The binder covered a largely hydrophobic patch of β-strands on the cell division protein SepF, together with an adjoining acidic loop and the C-terminal segment. All structures and outcomes reported here were computed, and they remain plausible predictions untested by experiment.

Target sequence: MFNKIFSKKKEEEPKIEEFTEVPQEEEGKKVNIMIEKLEGLVDTDPIIKKVKEGNIVLAHIKNLRENNMEELKQSIGKIRTYTANMKGDVVGVGDEWLVVAPPSVEIKRN

Starting minibinder, 92 residues: SSLASDILEAINAILQNPGIPVEELKKFAYRLLKERGAEERRKELEKIIKKLEKDVKKAKSEDKRISKIMRFLPDVYKLIKEYQEEQAAKAQ

The starting binder engaged the target through helices 1 and 4. Each step introduced substitutions into the incumbent, the best design up to that point, and was compared with it.

Step 1 introduced I7V/N12K/I14K/P74M. Binder Ile7 had touched target Ile33, Asn12 had hydrogen-bonded to the target backbone at Glu106 and Lys108, and Pro74 had rested on target Ile35 and Leu58; Ile14 lacked a steady contact. The variant ranked far worse and could not be placed reliably. Lysine cannot reproduce an amide's pairing with backbone, one possible cause among several.

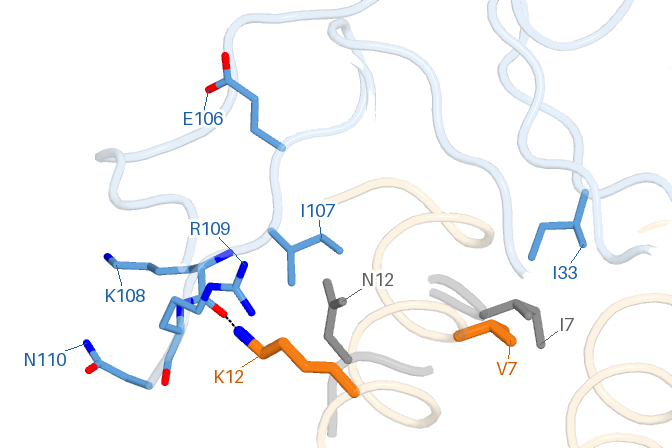
N12K/I7V near target Ile33, Glu106 and Lys108, with old side chains gray, new ones orange and target residues blue. Dashes in these pictures mark polar contacts in a single prediction; only those that persist from model to model count as bonds in the text.

In step 2, P18F/Y77F replaced a noncontacting loop proline and a tyrosine hydrogen-bonded to target Asn32 and the Ile33 backbone. Predicted binding was much weaker. In a shifted pose, binder Phe18 reached target Gly94, while Phe77 kept its packing but made no hydrogen bonds, suggesting that the hydroxyl mattered.

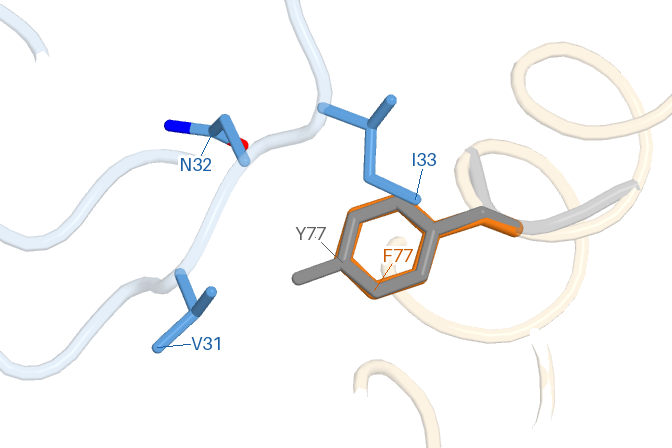
Y77F beside target Val31, Asn32 and Ile33, with the old binder superimposed on the new pose.

Step 3 combined L15W/P18V/D63V/S67A. Binder Leu15 had touched target Val93, Asp63 had lain against target Gly94 and Asp95, and Ser67 had hydrogen-bonded to target Asp95, Glu96 and Trp97. The design ranked far worse, with no dependable pose, perhaps because the acidic loop lost polar partners or tryptophan crowded the interface.

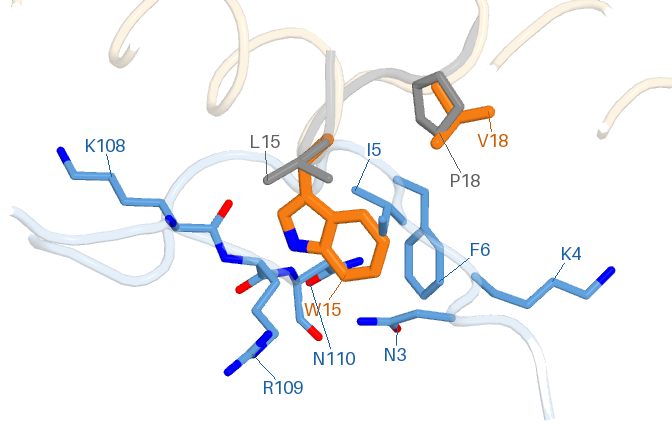
L15W/P18V overlaid on the earlier pose, near target Asn3 to Phe6 and Lys108 to Asn110.

Step 4, S1Y/R71N, altered the binder's free N-terminus and an arginine lying against target Trp97. The variant was predicted to bind more weakly. Binder Asn71 hydrogen-bonded to that tryptophan, but Ser67 lost its backbone bond to it and Pro74 left target Leu58, which may have outweighed the gain.

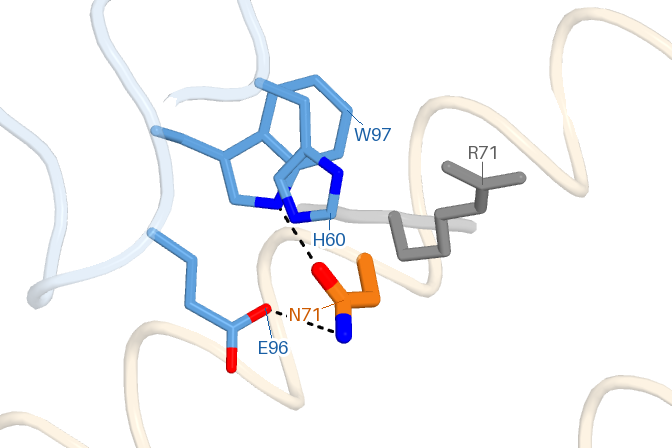
R71N with target His60, Glu96 and Trp97.

Q16S/I66F/S67M/Y77M followed in step 5. Binder Gln16 had grazed target Ile5 and Lys108, Ile66 had covered target Val93 and Gly94, and Ser67 and Tyr77 had supplied hydrogen bonds. The combination ranked far worse and gave no reliable complex, plausibly because helix 4 lost polar anchors at both ends of its footprint.

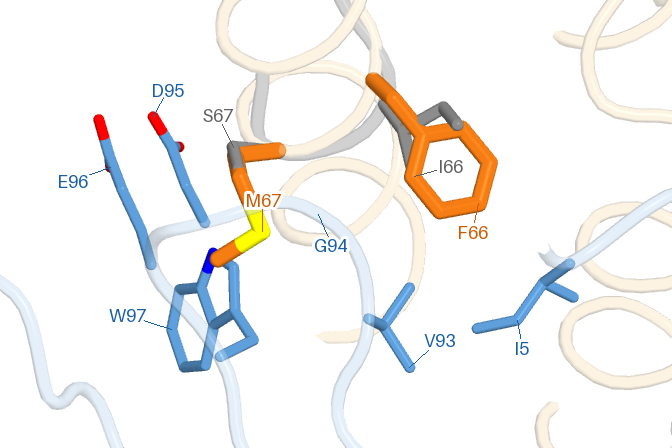
S67M/I66F overlaid on the earlier pose, beside target Val93 to Trp97.

Step 6, D63N/K64E, changed the aspartate beside the acidic loop and a lysine salt-bridged to target Asp95 and Glu96. It ranked worse. Binder Asn63 only brushed the loop, Glu64 made no steady contact, and Lys68 lost its bridge to target Glu96. Charge reversal beside an acidic surface was the likely cause.

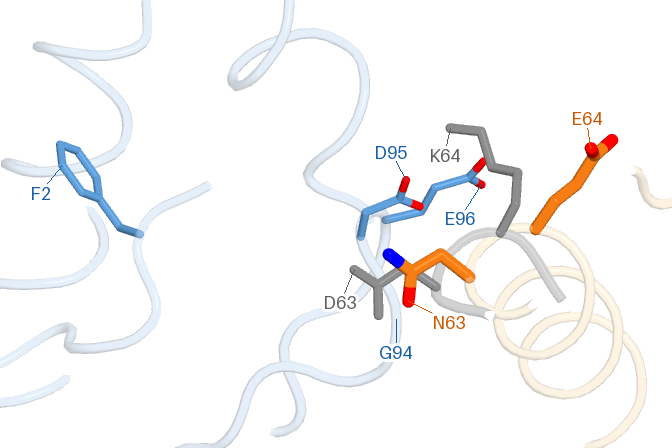
D63N/K64E with target Gly94, Asp95 and Glu96.

Step 7 made S1H/Q16Y/M70F/R71I. Besides two peripheral positions, it changed binder Met70, which had nestled among target Leu58, Val93 and Trp97, and the arginine on that same tryptophan. Much weaker binding was predicted, and no pose was trustworthy. A rigid ring may have fitted poorly where methionine could bend.

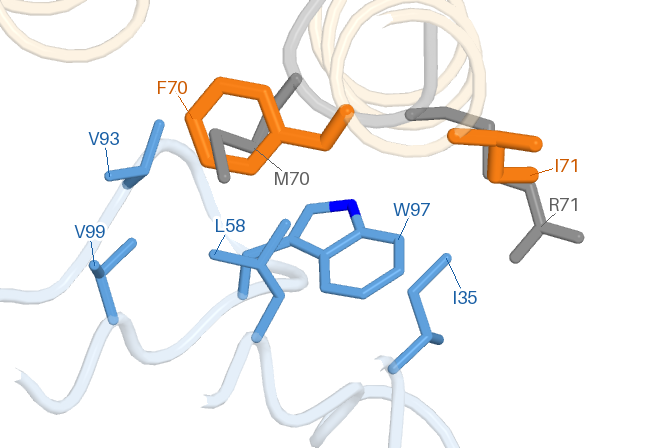
M70F/R71I with target Leu58, Val93 and Trp97.

In step 8, N17Q/M70L paired a change at a noncontacting loop residue with another replacement of that methionine. The variant ranked far worse and had no settled placement. Because N17Q was conservative, the result suggested that even leucine, hydrophobic but branched, had an unsuitable shape.

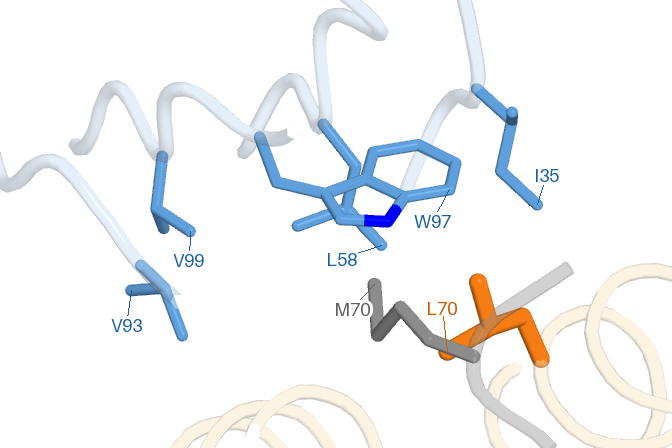
M70L with target Leu58, Val93 and Trp97.

Step 9, I14W/M70Y, put aromatic residues at noncontacting Ile14 and interfacial Met70 of the binder. Modelled binding was far weaker, without a reliable pose. Poor fit at position 70 was again plausible, although tryptophan could also have disturbed the binder's fold.

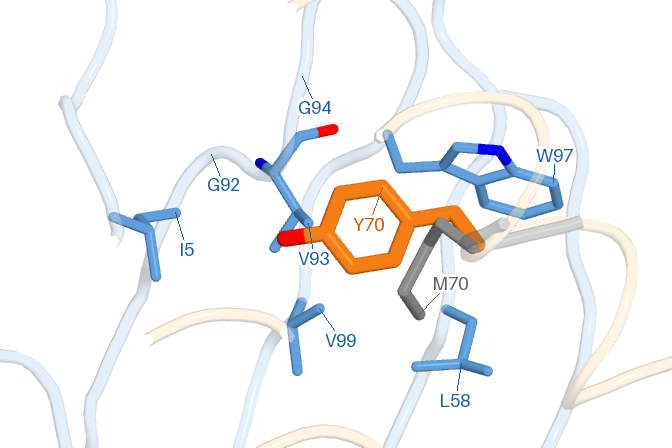
M70Y overlaid on the earlier pose, near target Leu58, Val93 and Trp97.

Step 10 introduced I11L/I14V; of the two binder residues, only Ile11 had touched the target, at Leu58. The design ranked far worse. The pose moved, binder Leu11 met target Val99 instead, and Ala4 lost contact with target Asn32. Helix 1 packing apparently depended on shape as well as hydrophobicity.

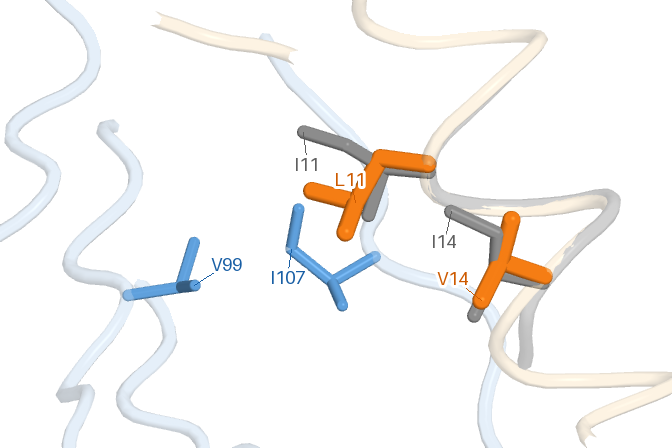
I11L/I14V near target Val99 and Ile107, with the old binder superimposed on the new pose.

In step 11, S1R/L15F changed the free terminus and the leucine on target Val93. This variant was predicted to bind much more weakly. Binder Phe15 additionally reached target Val91, Ile107 and Arg109, but Ile11 left target Leu58 and Ala4 left target Asn32. The larger ring may have gained local contacts at the expense of the rest of its helix.

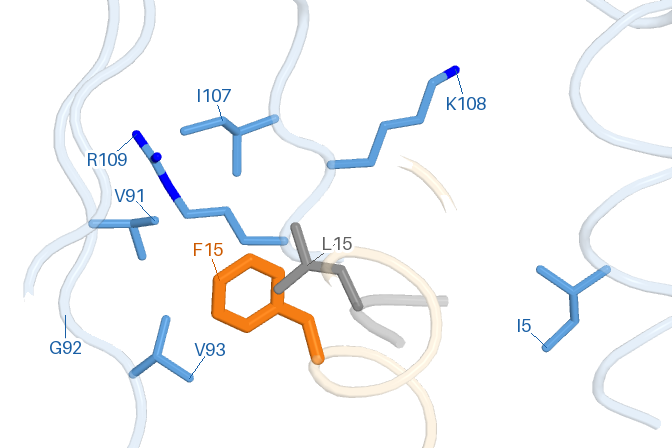
L15F with target Val91, Val93, Ile107 and Arg109.

Step 12, E24D/R71E, shortened a noncontacting glutamate in helix 2 and replaced the arginine on target Trp97. The ranking was essentially unchanged, and the incumbent stayed. Binder Glu71 still lay against the tryptophan, suggesting that positive charge was dispensable there.

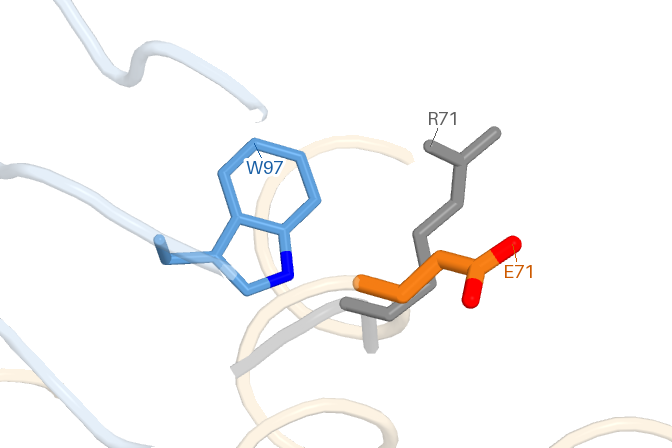
R71E beside target Trp97.

Step 13 combined A4T/Q16E/I66L/Y77F. Binder Ala4 had sat against target Val31 to Ile33, Gln16 at the rim, Ile66 on target Val93 and Gly94, and Tyr77 at target Asn32 and Ile33. The result ranked far worse. Binder Thr4 gained a hydrogen bond to the target Val31 backbone and Leu66 kept the same partners, so the missing tyrosine hydrogen bonds were a possible, though not isolated, cause.

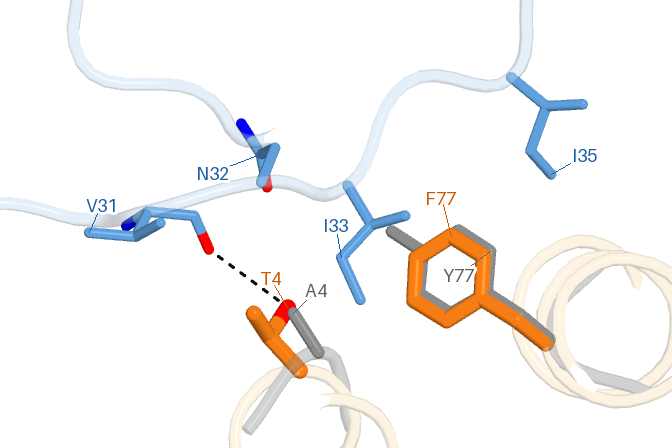
A4T/Y77F near target Val31 to Ile33, with the old binder superimposed on the new pose.

In step 14, I66S/S67N replaced the isoleucine on target Val93 and Gly94 and the serine bonded to the acidic loop. The variant was predicted to bind more tightly and became the incumbent. In a shifted pose, binder Asn67 retained the serine's hydrogen bonds and added one to target Glu96, while Ser66 scarcely reached the target. The longer amide may have compensated for the salt bridges to target Glu96 that binder Lys64 and Lys68 lost, but neither substitution was tested alone.

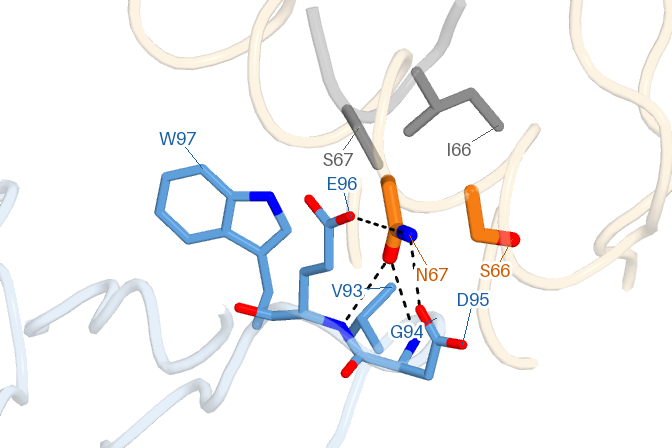
I66S/S67N with target Val93 to Trp97.

Step 15 added E24D/K68R/R71E/P74A to this incumbent. Binder Glu24 had grazed target Phe2, Lys68 had no steady partner, Arg71 had brushed target His60 and Trp97, and Pro74 had touched target Ile35 and Leu58. The design ranked better, and all four substitutions were carried forward. Binder Arg68 formed a salt bridge with target Glu96, Asp24 met target Phe6, Glu71 skimmed target Trp97, and Ala74 kept target Ile35. The restored bridge and the removal of a helical proline could both have helped.

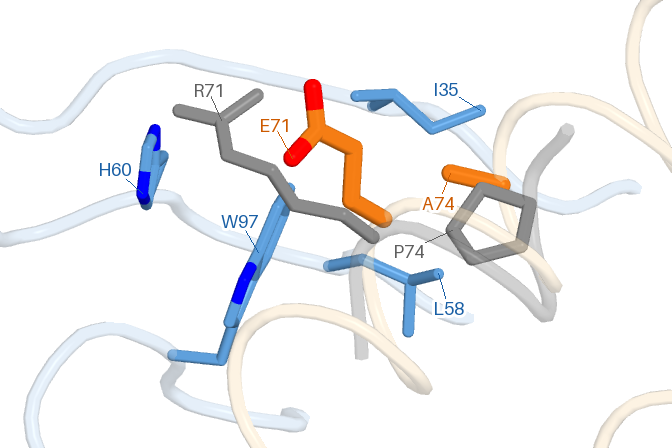
P74A/R71E with target Ile35, Leu58, His60 and Trp97.

Step 16 made N12W/L15W/K64P/R68N. Binder Asn12 had held the target's C-terminal backbone, Leu15 had touched target Val91 and Val93, and Lys64 and Arg68 had bridged to target Asp95 and Glu96, respectively. Predicted binding was much weaker, with no credible pose. Added bulk, lost charge pairs and a proline within helix 4 were all possible causes.

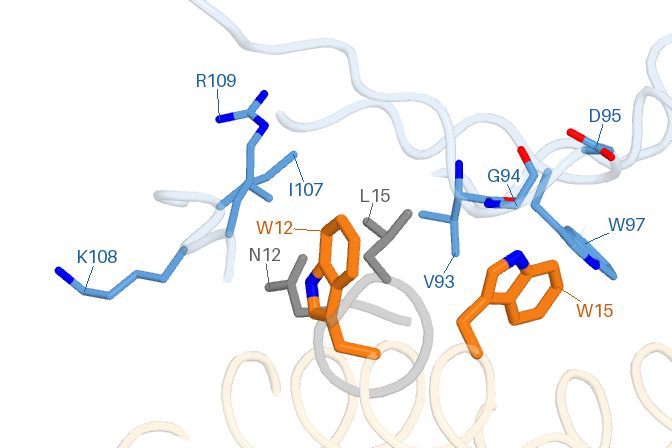
N12W/L15W with target Val93, Ile107 and Lys108.

Step 17, N12W/D24M/E35I/M70W, changed the same asparagine, the aspartate on target Phe6, a noncontacting glutamate and the methionine among the target's strands. It ranked far worse and could not be positioned with confidence. Tryptophan probably could not substitute for either the amide's hydrogen bonding or methionine's flexible fit.

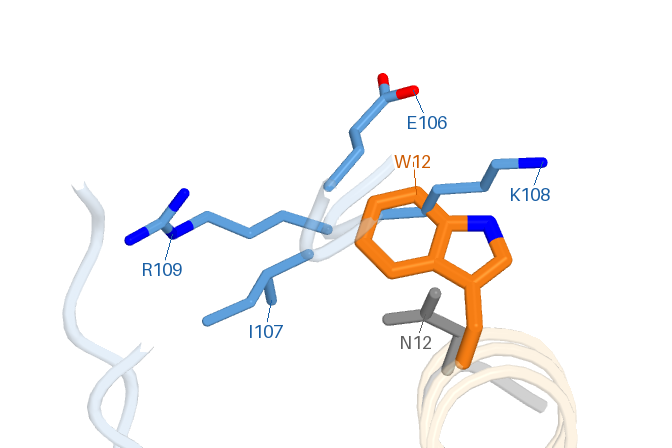
N12W overlaid on the earlier pose, beside target Glu106 to Arg109.

Step 18 introduced A10Q/L15E/Y77F/K81G. Binder Ala10 had touched target Phe2, Leu15 had covered target Val91 and Val93, and Tyr77 and Lys81 had hydrogen-bonded to target Ile33 and Asn32, respectively. The variant was predicted to bind far more weakly. Those bonds and the Phe2 contact disappeared, as did the bond from binder Asn12 to target Glu106. Binder Glu15 remained against the valines, where a charge was probably costly.

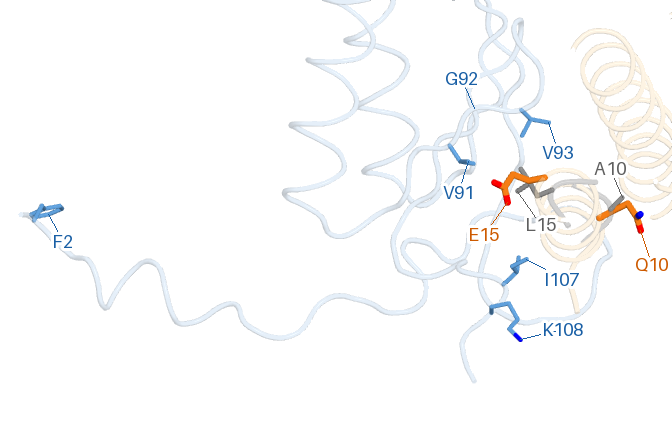
L15E/A10Q with target Phe2, Val91 and Val93.

The best design was that of step 15, which carried E24D/I66S/S67N/K68R/R71E/P74A, ranked far better than the start and had a confidently predicted interface.

Final sequence: SSLASDILEAINAILQNPGIPVEDLKKFAYRLLKERGAEERRKELEKIIKKLEKDVKKAKSEDKRSNRIMEFLADVYKLIKEYQEEQAAKAQ

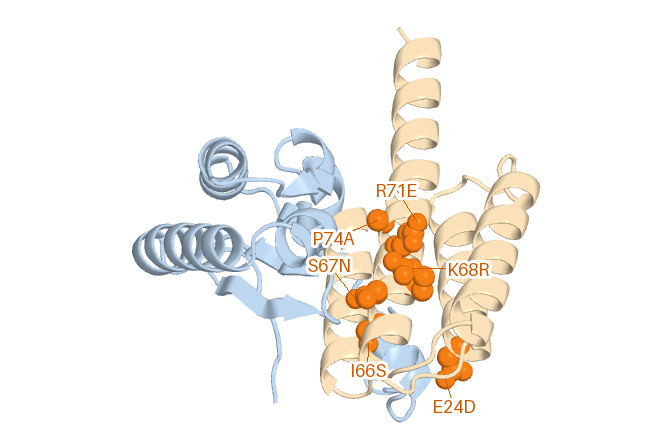
The final complex, with the target pale blue, the binder pale orange and substituted side chains as orange spheres.

Overall, the predictions favored closely fitted nonpolar side chains over the target's strands: binder Ala4, Ile7, Leu8, Ile11, Leu15, Ala74 and a flexible Met70. Binder Ala10, Ala13, Ile20, Leu25 and Phe28 also gathered around target Phe2. Polar anchors bordered the central patch, with binder Asn12 on the target's C-terminal backbone and Tyr77 and Lys81 at target Ile33 and Asn32. At the acidic loop, the preferred binder combination was a small Ser66, a hydrogen-bonding Asn67 and positive charges at 64 and 68, whereas position 71 tolerated either charge. Although substitutions were always made in groups, the predictions argued against replacing binder Met70 or Asn12, removing the Tyr77 hydroxyl, placing bulk or charge at 15, or making position 64 acidic.